The site on this arginine--tRNA ligase from Lachnospiraceae poses a problem of mixed chemistry. Its helices present leucines, isoleucines and alanines among lysines, arginines and acidic residues, and a binder has to cover the nonpolar parts without stranding a charge away from water.

The target sequence: MVKKLLSDNVSYNLIKNIASYPEKIIEAAKRYEPSIISRYIINLSSAFNKFYHECNVMNAEVELRESRLILVDLTQKIIKDTMGLLGIECPEEM

The starting design, a 66-residue minibinder with two helices: SLSESWKALLEKLVAAIEKADDDDDDDDEDKREALKEIAEILKELVKFLDEIRREFRRAMRRRRRR

In silico complex, binder last:
């Protein structure tokens, strides 16, 4: 009954996109190419949606569920931060 | 560098995942421990986002000064 946590292709693809985050932001800043950030957000969101659709977060043992929820939270935060970078200004209250 | 530290954490994450999924069937306690390690690494990555955000803010503020 136990599913593998993150060893399938869907999960590795999500992790791979997360791993490239600082590099993509640095590249976009160096090249003055905000499309690099926009493309990254689209790719990350796509990988996240596939992960979420294929991994039943709530239907797992506590430790697996907790890890999946933290991964979801991390991904959502990356998307929010990256969207903020495209807006040029960071909210002071955040 | 910031990117190297981030990638080092993700390499540890992948190793922990392989440990959790390389369970040769019988040891639920080893699997639970590996899952806890995965959660801790993920929490560290979440904390690391604050550092990335702060560094980007500093860079943006320097570009505004002339």
């Amino acid at each position: 009954m136990v599913k593998k946590l993150l060893s399938d292709n869907v999960s590795y693809n999500l992790i791979k996109n997360i791993a490239s985050y600082p590099e993509k932001i640095i590249e976009a800043a160096k090249r003055y190419e905000p499309s690099i950030i926009s493309r990254y957000i689209i790719n990350l969101s796509s990988a996240f949606n596939k992960f979420y659709h294929e991994c039943n977060v709530m239907n797992a043992e506590v430790e697996l569920r907790e890890s999946r929820l933290i991964l979801v939270d991390l991904t959502q935060k990356i998307i929010k931060d990256t969207m903020g970078l495209l807006g040029i200004e960071c909210p002071e209250e955040m | 560098s910031l990117s190297e530290s981030w990638k080092a954490l993700l390499e540890k994450l992948v190793a922990a995942i392989e440990k959790a999924d390389d369970d040769d069937d019988d040891d639920d306690e080893d699997k639970r421990e590996a899952l806890k390690e995965i959660a801790e690494i993920l929490k560290e990555l979440v904390k690391f986002l604050d550092e990335i955000r702060r560094e980007f803010r500093r860079a943006m503020r320097r570009r505004r000064r002339r």

All structures and binding changes here are computational predictions, not experimental observations. Each variant is made from the best design so far, the incumbent, and compared with it. Residues belong to the binder unless introduced as the target's.

The first variant combines E18->F, R53->Y and F56->W. E18 has no regular partner, R53 forms a salt bridge with target D81, and F56 rests on target I25 and L85. Predicted affinity falls sharply, and the binder cannot be placed reliably. Losing the salt bridge or crowding position 56 could each be responsible.

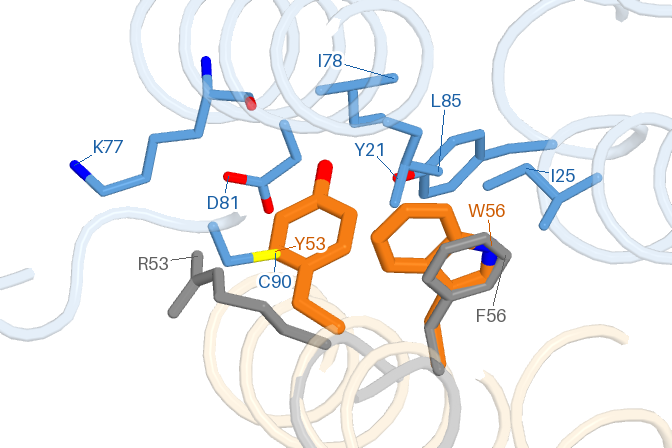
F56->W and R53->Y near target I25, D81 and L85, with old side chains gray, new ones orange and target residues blue. Each close-up shows one of several predicted models, with close polar atoms joined by dashes; the text goes by what most predictions agree on, which may be fewer bonds.

Next come I17->V, K31->V and A39->Y. Only A39 reaches the target, grazing its I70. Predicted binding is greatly reduced and the pose becomes uncertain. Such sparse contacts explain little, though valine's modest helix propensity and tyrosine's bulk are possible costs.

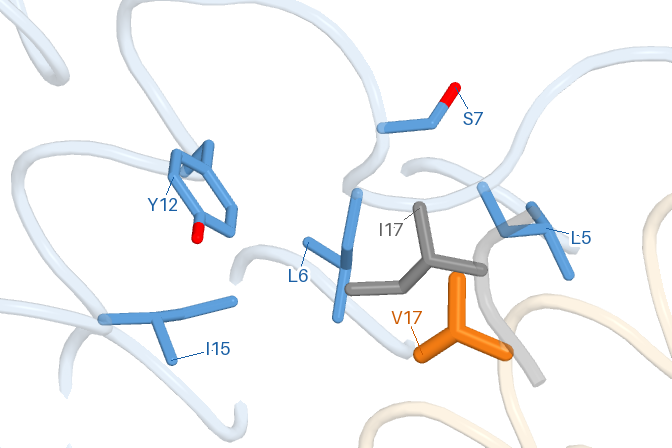
I17->V beside target L5, L6 and I15.

Another variant makes S3->I, R53->Y and R57->V. S3 brushes target P22, E23 and I26, R53 pairs with target D81, and R57 has no lasting contact. Predicted affinity falls, with no dependable pose. Both variants containing Y53 give up the salt bridge, which suggests it matters, although neither isolates it.

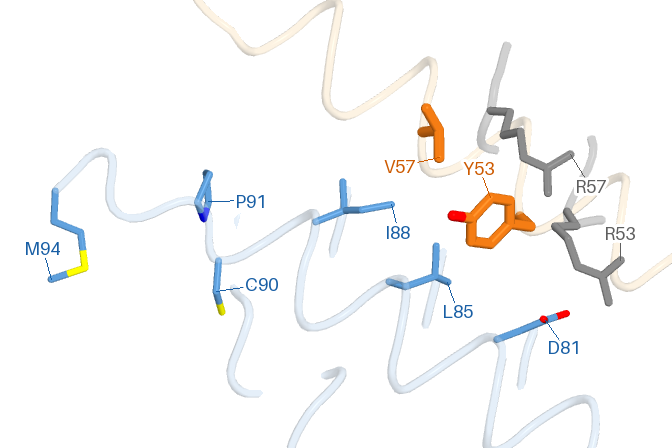
R53->Y and R57->V near target D81, L85 and I88.

W6->Y, L35->F and L45->F are tried together. W6 nestles among target I18, A19, Y21, P22 and I78 and hydrogen-bonds to the backbone of that I18. L35 touches target E63, and L45 target L74. The loss in predicted binding is large, and no clear pose emerges. Tyrosine is aromatic but lacks tryptophan's shape and ring NH, making it one plausible cause.

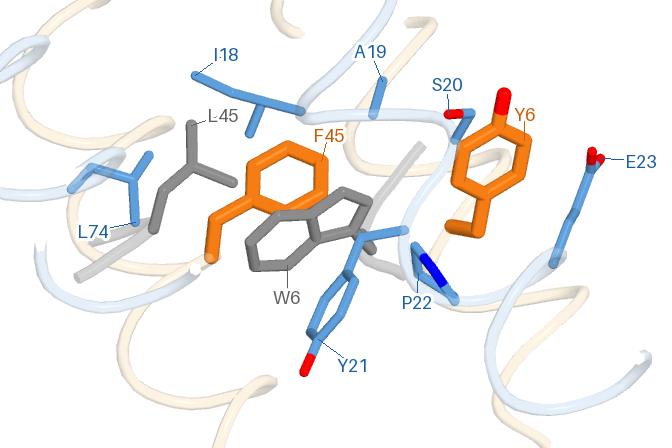
W6->Y and L45->F with target I18, Y21, P22 and L74.

W6->M is combined with R63->P and R66->Q. W6 occupies the pocket by target I18, R63 lies against target Y32, and R66 is free of the target. Predicted affinity drops steeply, leaving the placement unresolved. Methionine cannot donate tryptophan's hydrogen bond, and proline may disturb the end of the second helix.

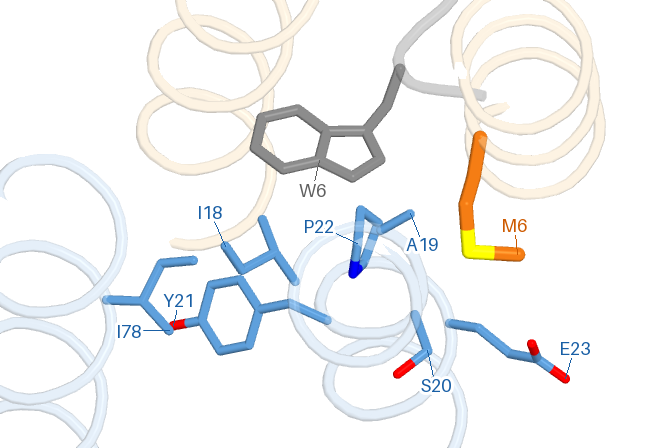
W6->M among target I18, A19, Y21 and P22.

The next changes are K36->N, L45->D and F56->L. K36 has no consistent partner, L45 covers target L74, and F56 meets target I25 and L85. Predicted binding is much reduced, with no trustworthy pose. Aspartate puts a charge against a leucine and L56 offers less surface than phenylalanine, so either could be costly.

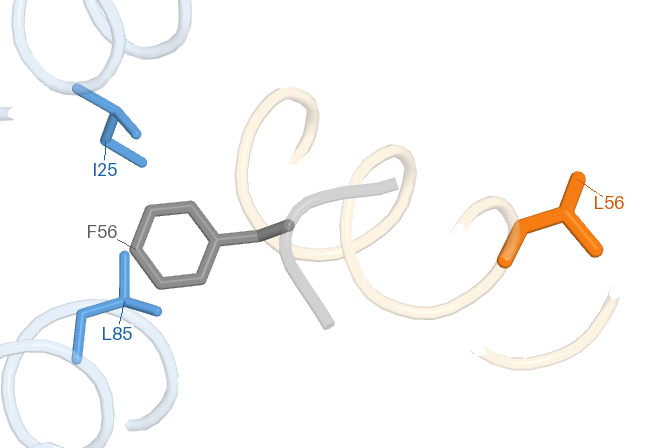
F56->L beside target I25 and L85.

A59->I alters a small residue on the second helix that makes no sustained contact. Predicted affinity rises, and this variant becomes the incumbent. I59 reaches target I26, A29 and K30, probably covering nonpolar surface that alanine was too short to touch. Contacts also appear farther away: K7 with target A19, D21 with target L5, and a salt bridge from K31 to target E66.

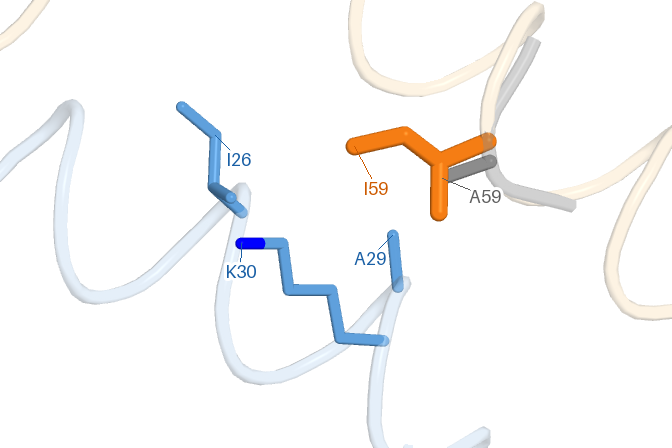
A59->I with target I26, A29 and K30.

On that background come L2->Q, L13->K and R57->A. The old residues only skim the target: L2 at its P22, L13 at its I70 and L74, and R57 at its I88. Predicted binding is heavily reduced, and the pose is in doubt. Those light contacts hardly account for it, though K13 may bring a charge too close to hydrophobic surface.

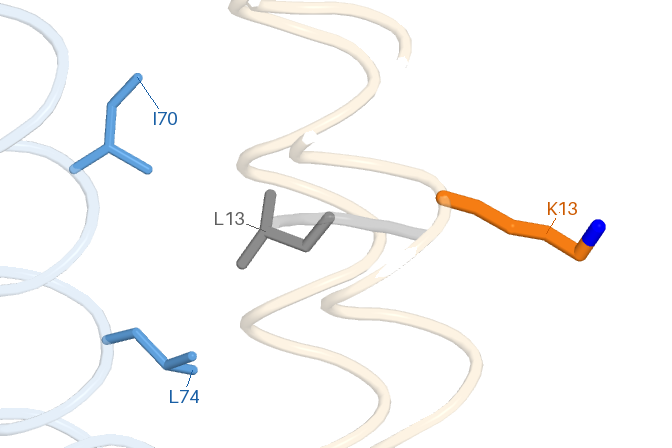
L13->K near target I70 and L74.

W6->Q, L49->I and I52->T all alter residues touching target Y21. Besides W6 in its pocket, L49 also meets target K77, and I52 target P22 and I25. Predicted affinity falls a long way, without a credible pose. Glutamine and threonine both remove nonpolar surface from this cluster, a likely reason that cannot be pinned on either.

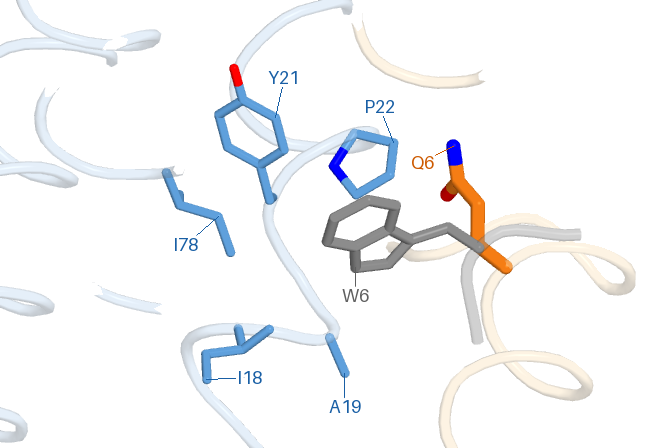
W6->Q with target I18, A19, Y21, P22 and I78.

L10->E replaces a leucine lying against target I15, I18 and A19. Predicted binding is severely reduced, and the binder finds no definite position. This patch probably needs a well-fitted nonpolar side chain: a carboxylate would have to shed water with no positive partner among those residues.

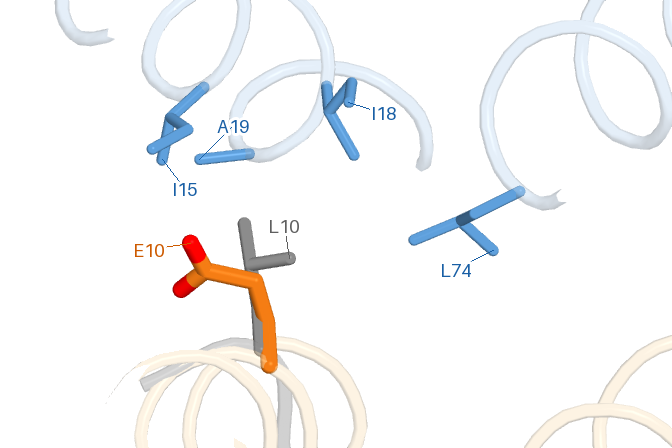
L10->E facing target I15, I18 and A19.

I17->Y changes a residue that now touches target L6, S67 and I70. Predicted affinity falls. Y17 contacts target L5, S67 and R68, hydrogen-bonding to the arginine, while E18 picks up target V2 and L49 target I78. However, position 17 leaves target L6 and I70, and the distant contacts that arrived with I59 disappear. The new hydrogen bond apparently does not repay the lost fit.

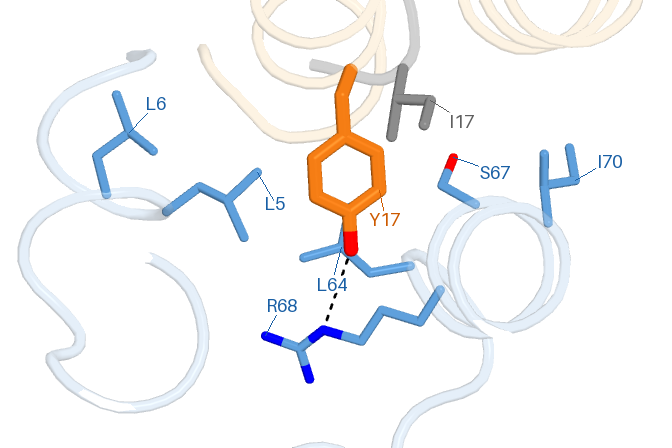
I17->Y among target L5, L6, S67, R68 and I70.

R64->I alters a residue near the C-terminus with no persistent contact. Predicted binding is essentially unchanged, and the incumbent stays. I64 does not engage the target either, so its added hydrophobicity presumably has nothing to cover.

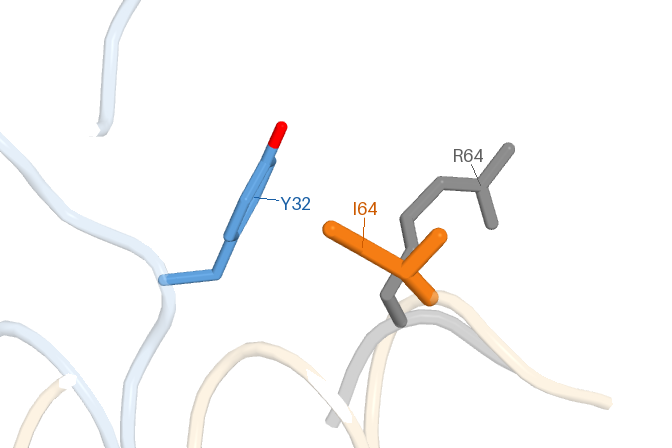
R64->I shown with target Y32.

W6->Q returns, this time with A20->Y and D21->E. W6 fills its pocket, A20 is unengaged, and D21 touches target L5 and hydrogen-bonds to target S67. Predicted affinity falls drastically, and the pose cannot be trusted. Every variant so far that replaces W6 has fared this way, casting suspicion on Q6 without clearing its companions.

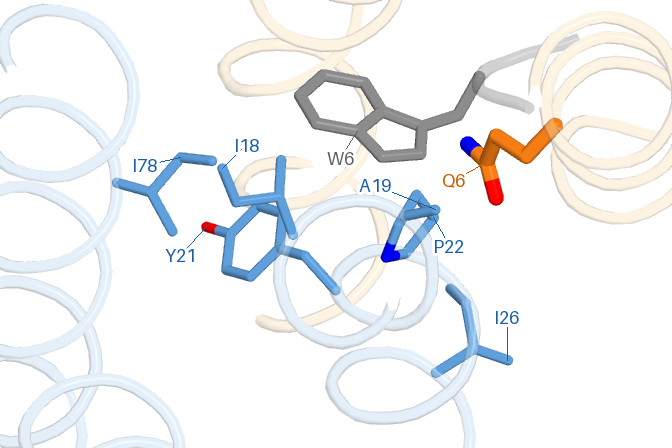
W6->Q near target I18, Y21, P22 and I78.

L45->F now appears with V46->S and E55->Q. L45 sits on target L74, V46 on target K77, and E55 on target I26. Predicted binding is improved, and all three changes carry forward. F45 stays on target L74, S46 lets go, Q55 only grazes target I26, and R57 gains contact with target E89. The ring may cover the leucine better, but the credit cannot be divided. Its tolerance here suggests that the earlier loss with F45 owed more to Y6 or F35.

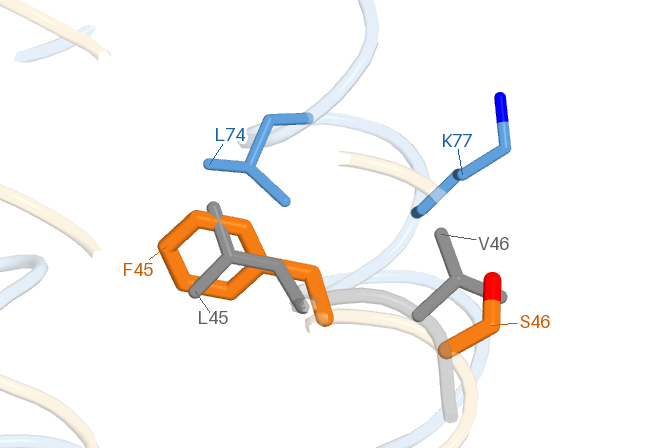
L45->F and V46->S beside target L74 and K77.

L10->F puts a ring in place of the leucine on target I15, I18 and A19. Predicted affinity falls markedly, and the pose shifts. F10 keeps target I15 and A19 but loses target I18. W6 gains a hydrogen bond to the backbone of target A19, L13 reaches target I15, and I17 target S7. Meanwhile K7 loses target A19 and its salt bridge to target E23, and V14 leaves target L6. Taken with the glutamate result, this suggests that position 10 needs leucine's shape as well as its hydrophobicity.

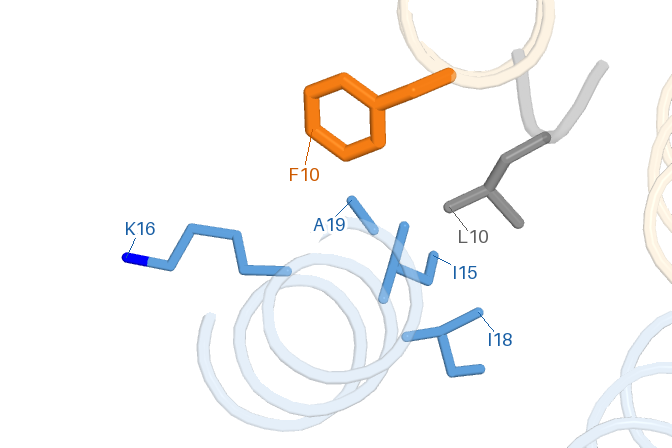
L10->F with target I15, I18 and A19.

The following variant carries I38->V, F56->R and M60->K. I38 touches target I70, F56 is now surrounded by target I25, A29, I37, L85, E89 and C90, and M60 meets target A29 and Y32. Predicted binding is far weaker, with no convincing pose. Two positive charges on a largely nonpolar patch are a likely cause, despite the nearby glutamate, and the shorter V38 may contribute.

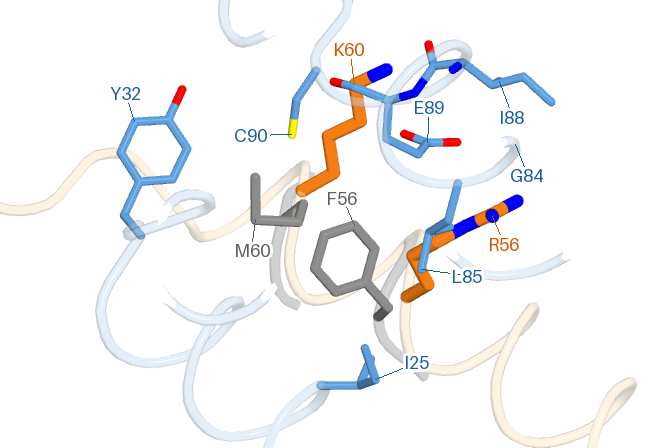
F56->R and M60->K near target I25, Y32, L85 and E89.

W6->F, K7->Q and F45->M alter the pocket tryptophan, the lysine that touches target A19 and pairs with target E23, and the ring on target L74. Predicted affinity falls substantially. F6 retains target I18, A19 and P22 but loses target Y21, I78 and the backbone hydrogen bond. Q7 disengages, while M45 stays on target L74. Elsewhere F48, L49 and M60 gain contacts, and R57 loses its salt bridge to target E89. A half-filled pocket and broken polar links probably outweigh the gains.

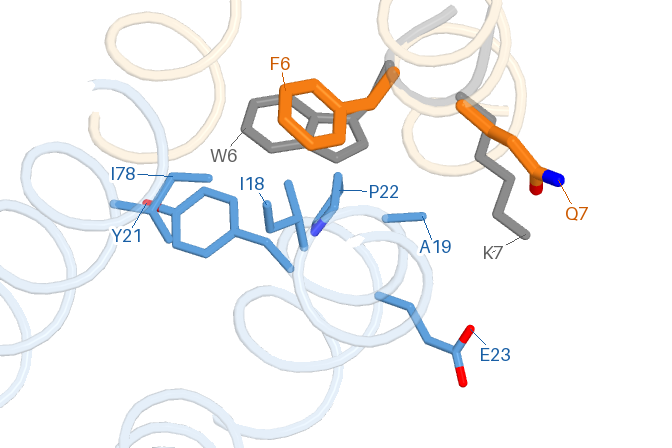
W6->F and K7->Q with target I18, Y21, P22, E23 and I78.

A20->Y and D21->E are next paired with E18->D. E18 hydrogen-bonds to the backbone of target L5, A20 has no partner, and D21 bonds to target S67 and forms a salt bridge with target R68. Predicted affinity rises, giving a new incumbent. D18 and E21 preserve those polar links while lying closer against target K4 and L5, and target S67 and R68, respectively. Y20 also settles on target S67. The gain plausibly comes from this added coverage, with no single change isolated, and it further implicates Q6 in the earlier loss with Y20 and E21.

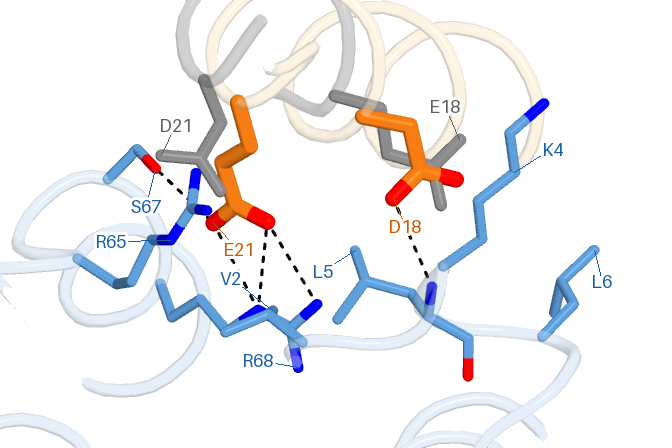
E18->D and D21->E near target K4, L5, S67 and R68.

Then come S3->A, R63->P and R64->F. S3 hydrogen-bonds to target E23, R63 touches target Y32 and bonds to the backbone of target K30, and R64 just reaches target E89. Predicted binding is about the same, so the incumbent stands. A3 still touches target E23 without the hydrogen bond, and P63 and F64 are out of contact. These peripheral bonds seem dispensable, which points back to M6 as the likelier problem when P63 appeared before.

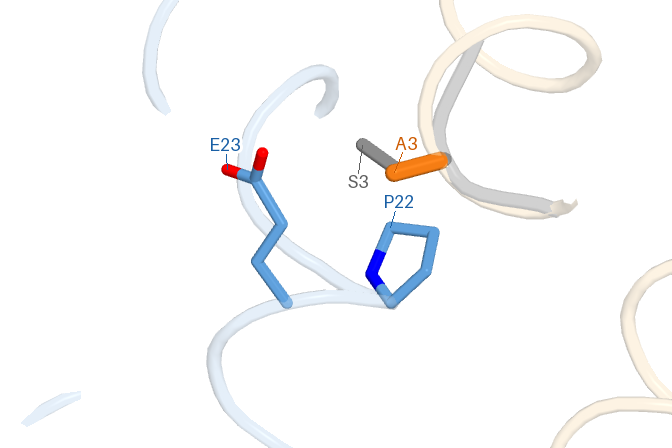
S3->A beside target P22 and E23.

The best design overall carries E18->D, A20->Y, D21->E, L45->F, V46->S, E55->Q and A59->I. Its predicted binding is greatly improved over the start, and its interface is modelled with confidence.

Its sequence: SLSESWKALLEKLVAAIDKYEDDDDDDDEDKREALKEIAEILKEFSKFLDEIRRQFRRIMRRRRRR

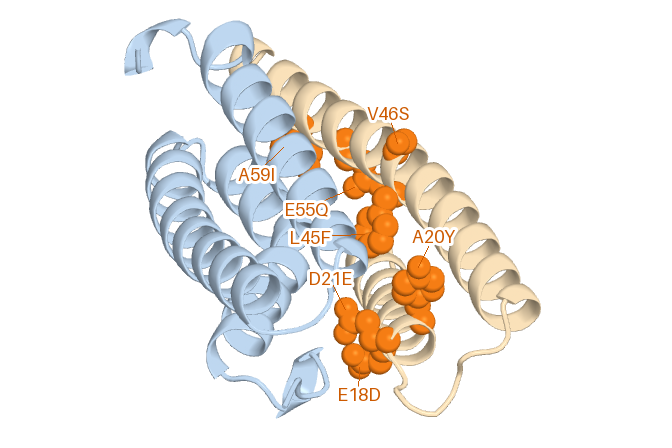
The final complex, with the target pale blue, the binder pale orange and side chains that differ from the start as orange spheres.

The predictions favor a closely fitted hydrophobic strip along both helices. On the first, they favor tryptophan at 6 to fill the pocket and bond to the backbone of target I18, leucine at 10, and isoleucine over tyrosine at 17. On the second, the preferred design has nonpolar residues at 38 and 42 on target I70, phenylalanine at 45 on target L74, L49 and I52 on target Y21, and F56 and M60 around target A29. Isoleucine at 59 is the one gain traced to a single change.

Around that strip, the predictions favor polar residues with partners: K7 with target E23, R53 with target D81, D18 with the backbone of target L5, and E21 with target S67 and R68, alongside Y20. Evidence for these comes only from combined changes. Positions 3, 63 and 64 look tolerant. The things to avoid are replacing W6, putting charge on the nonpolar patches, and adding bulk at 10 or 17, where the existing side chains already appear to fit.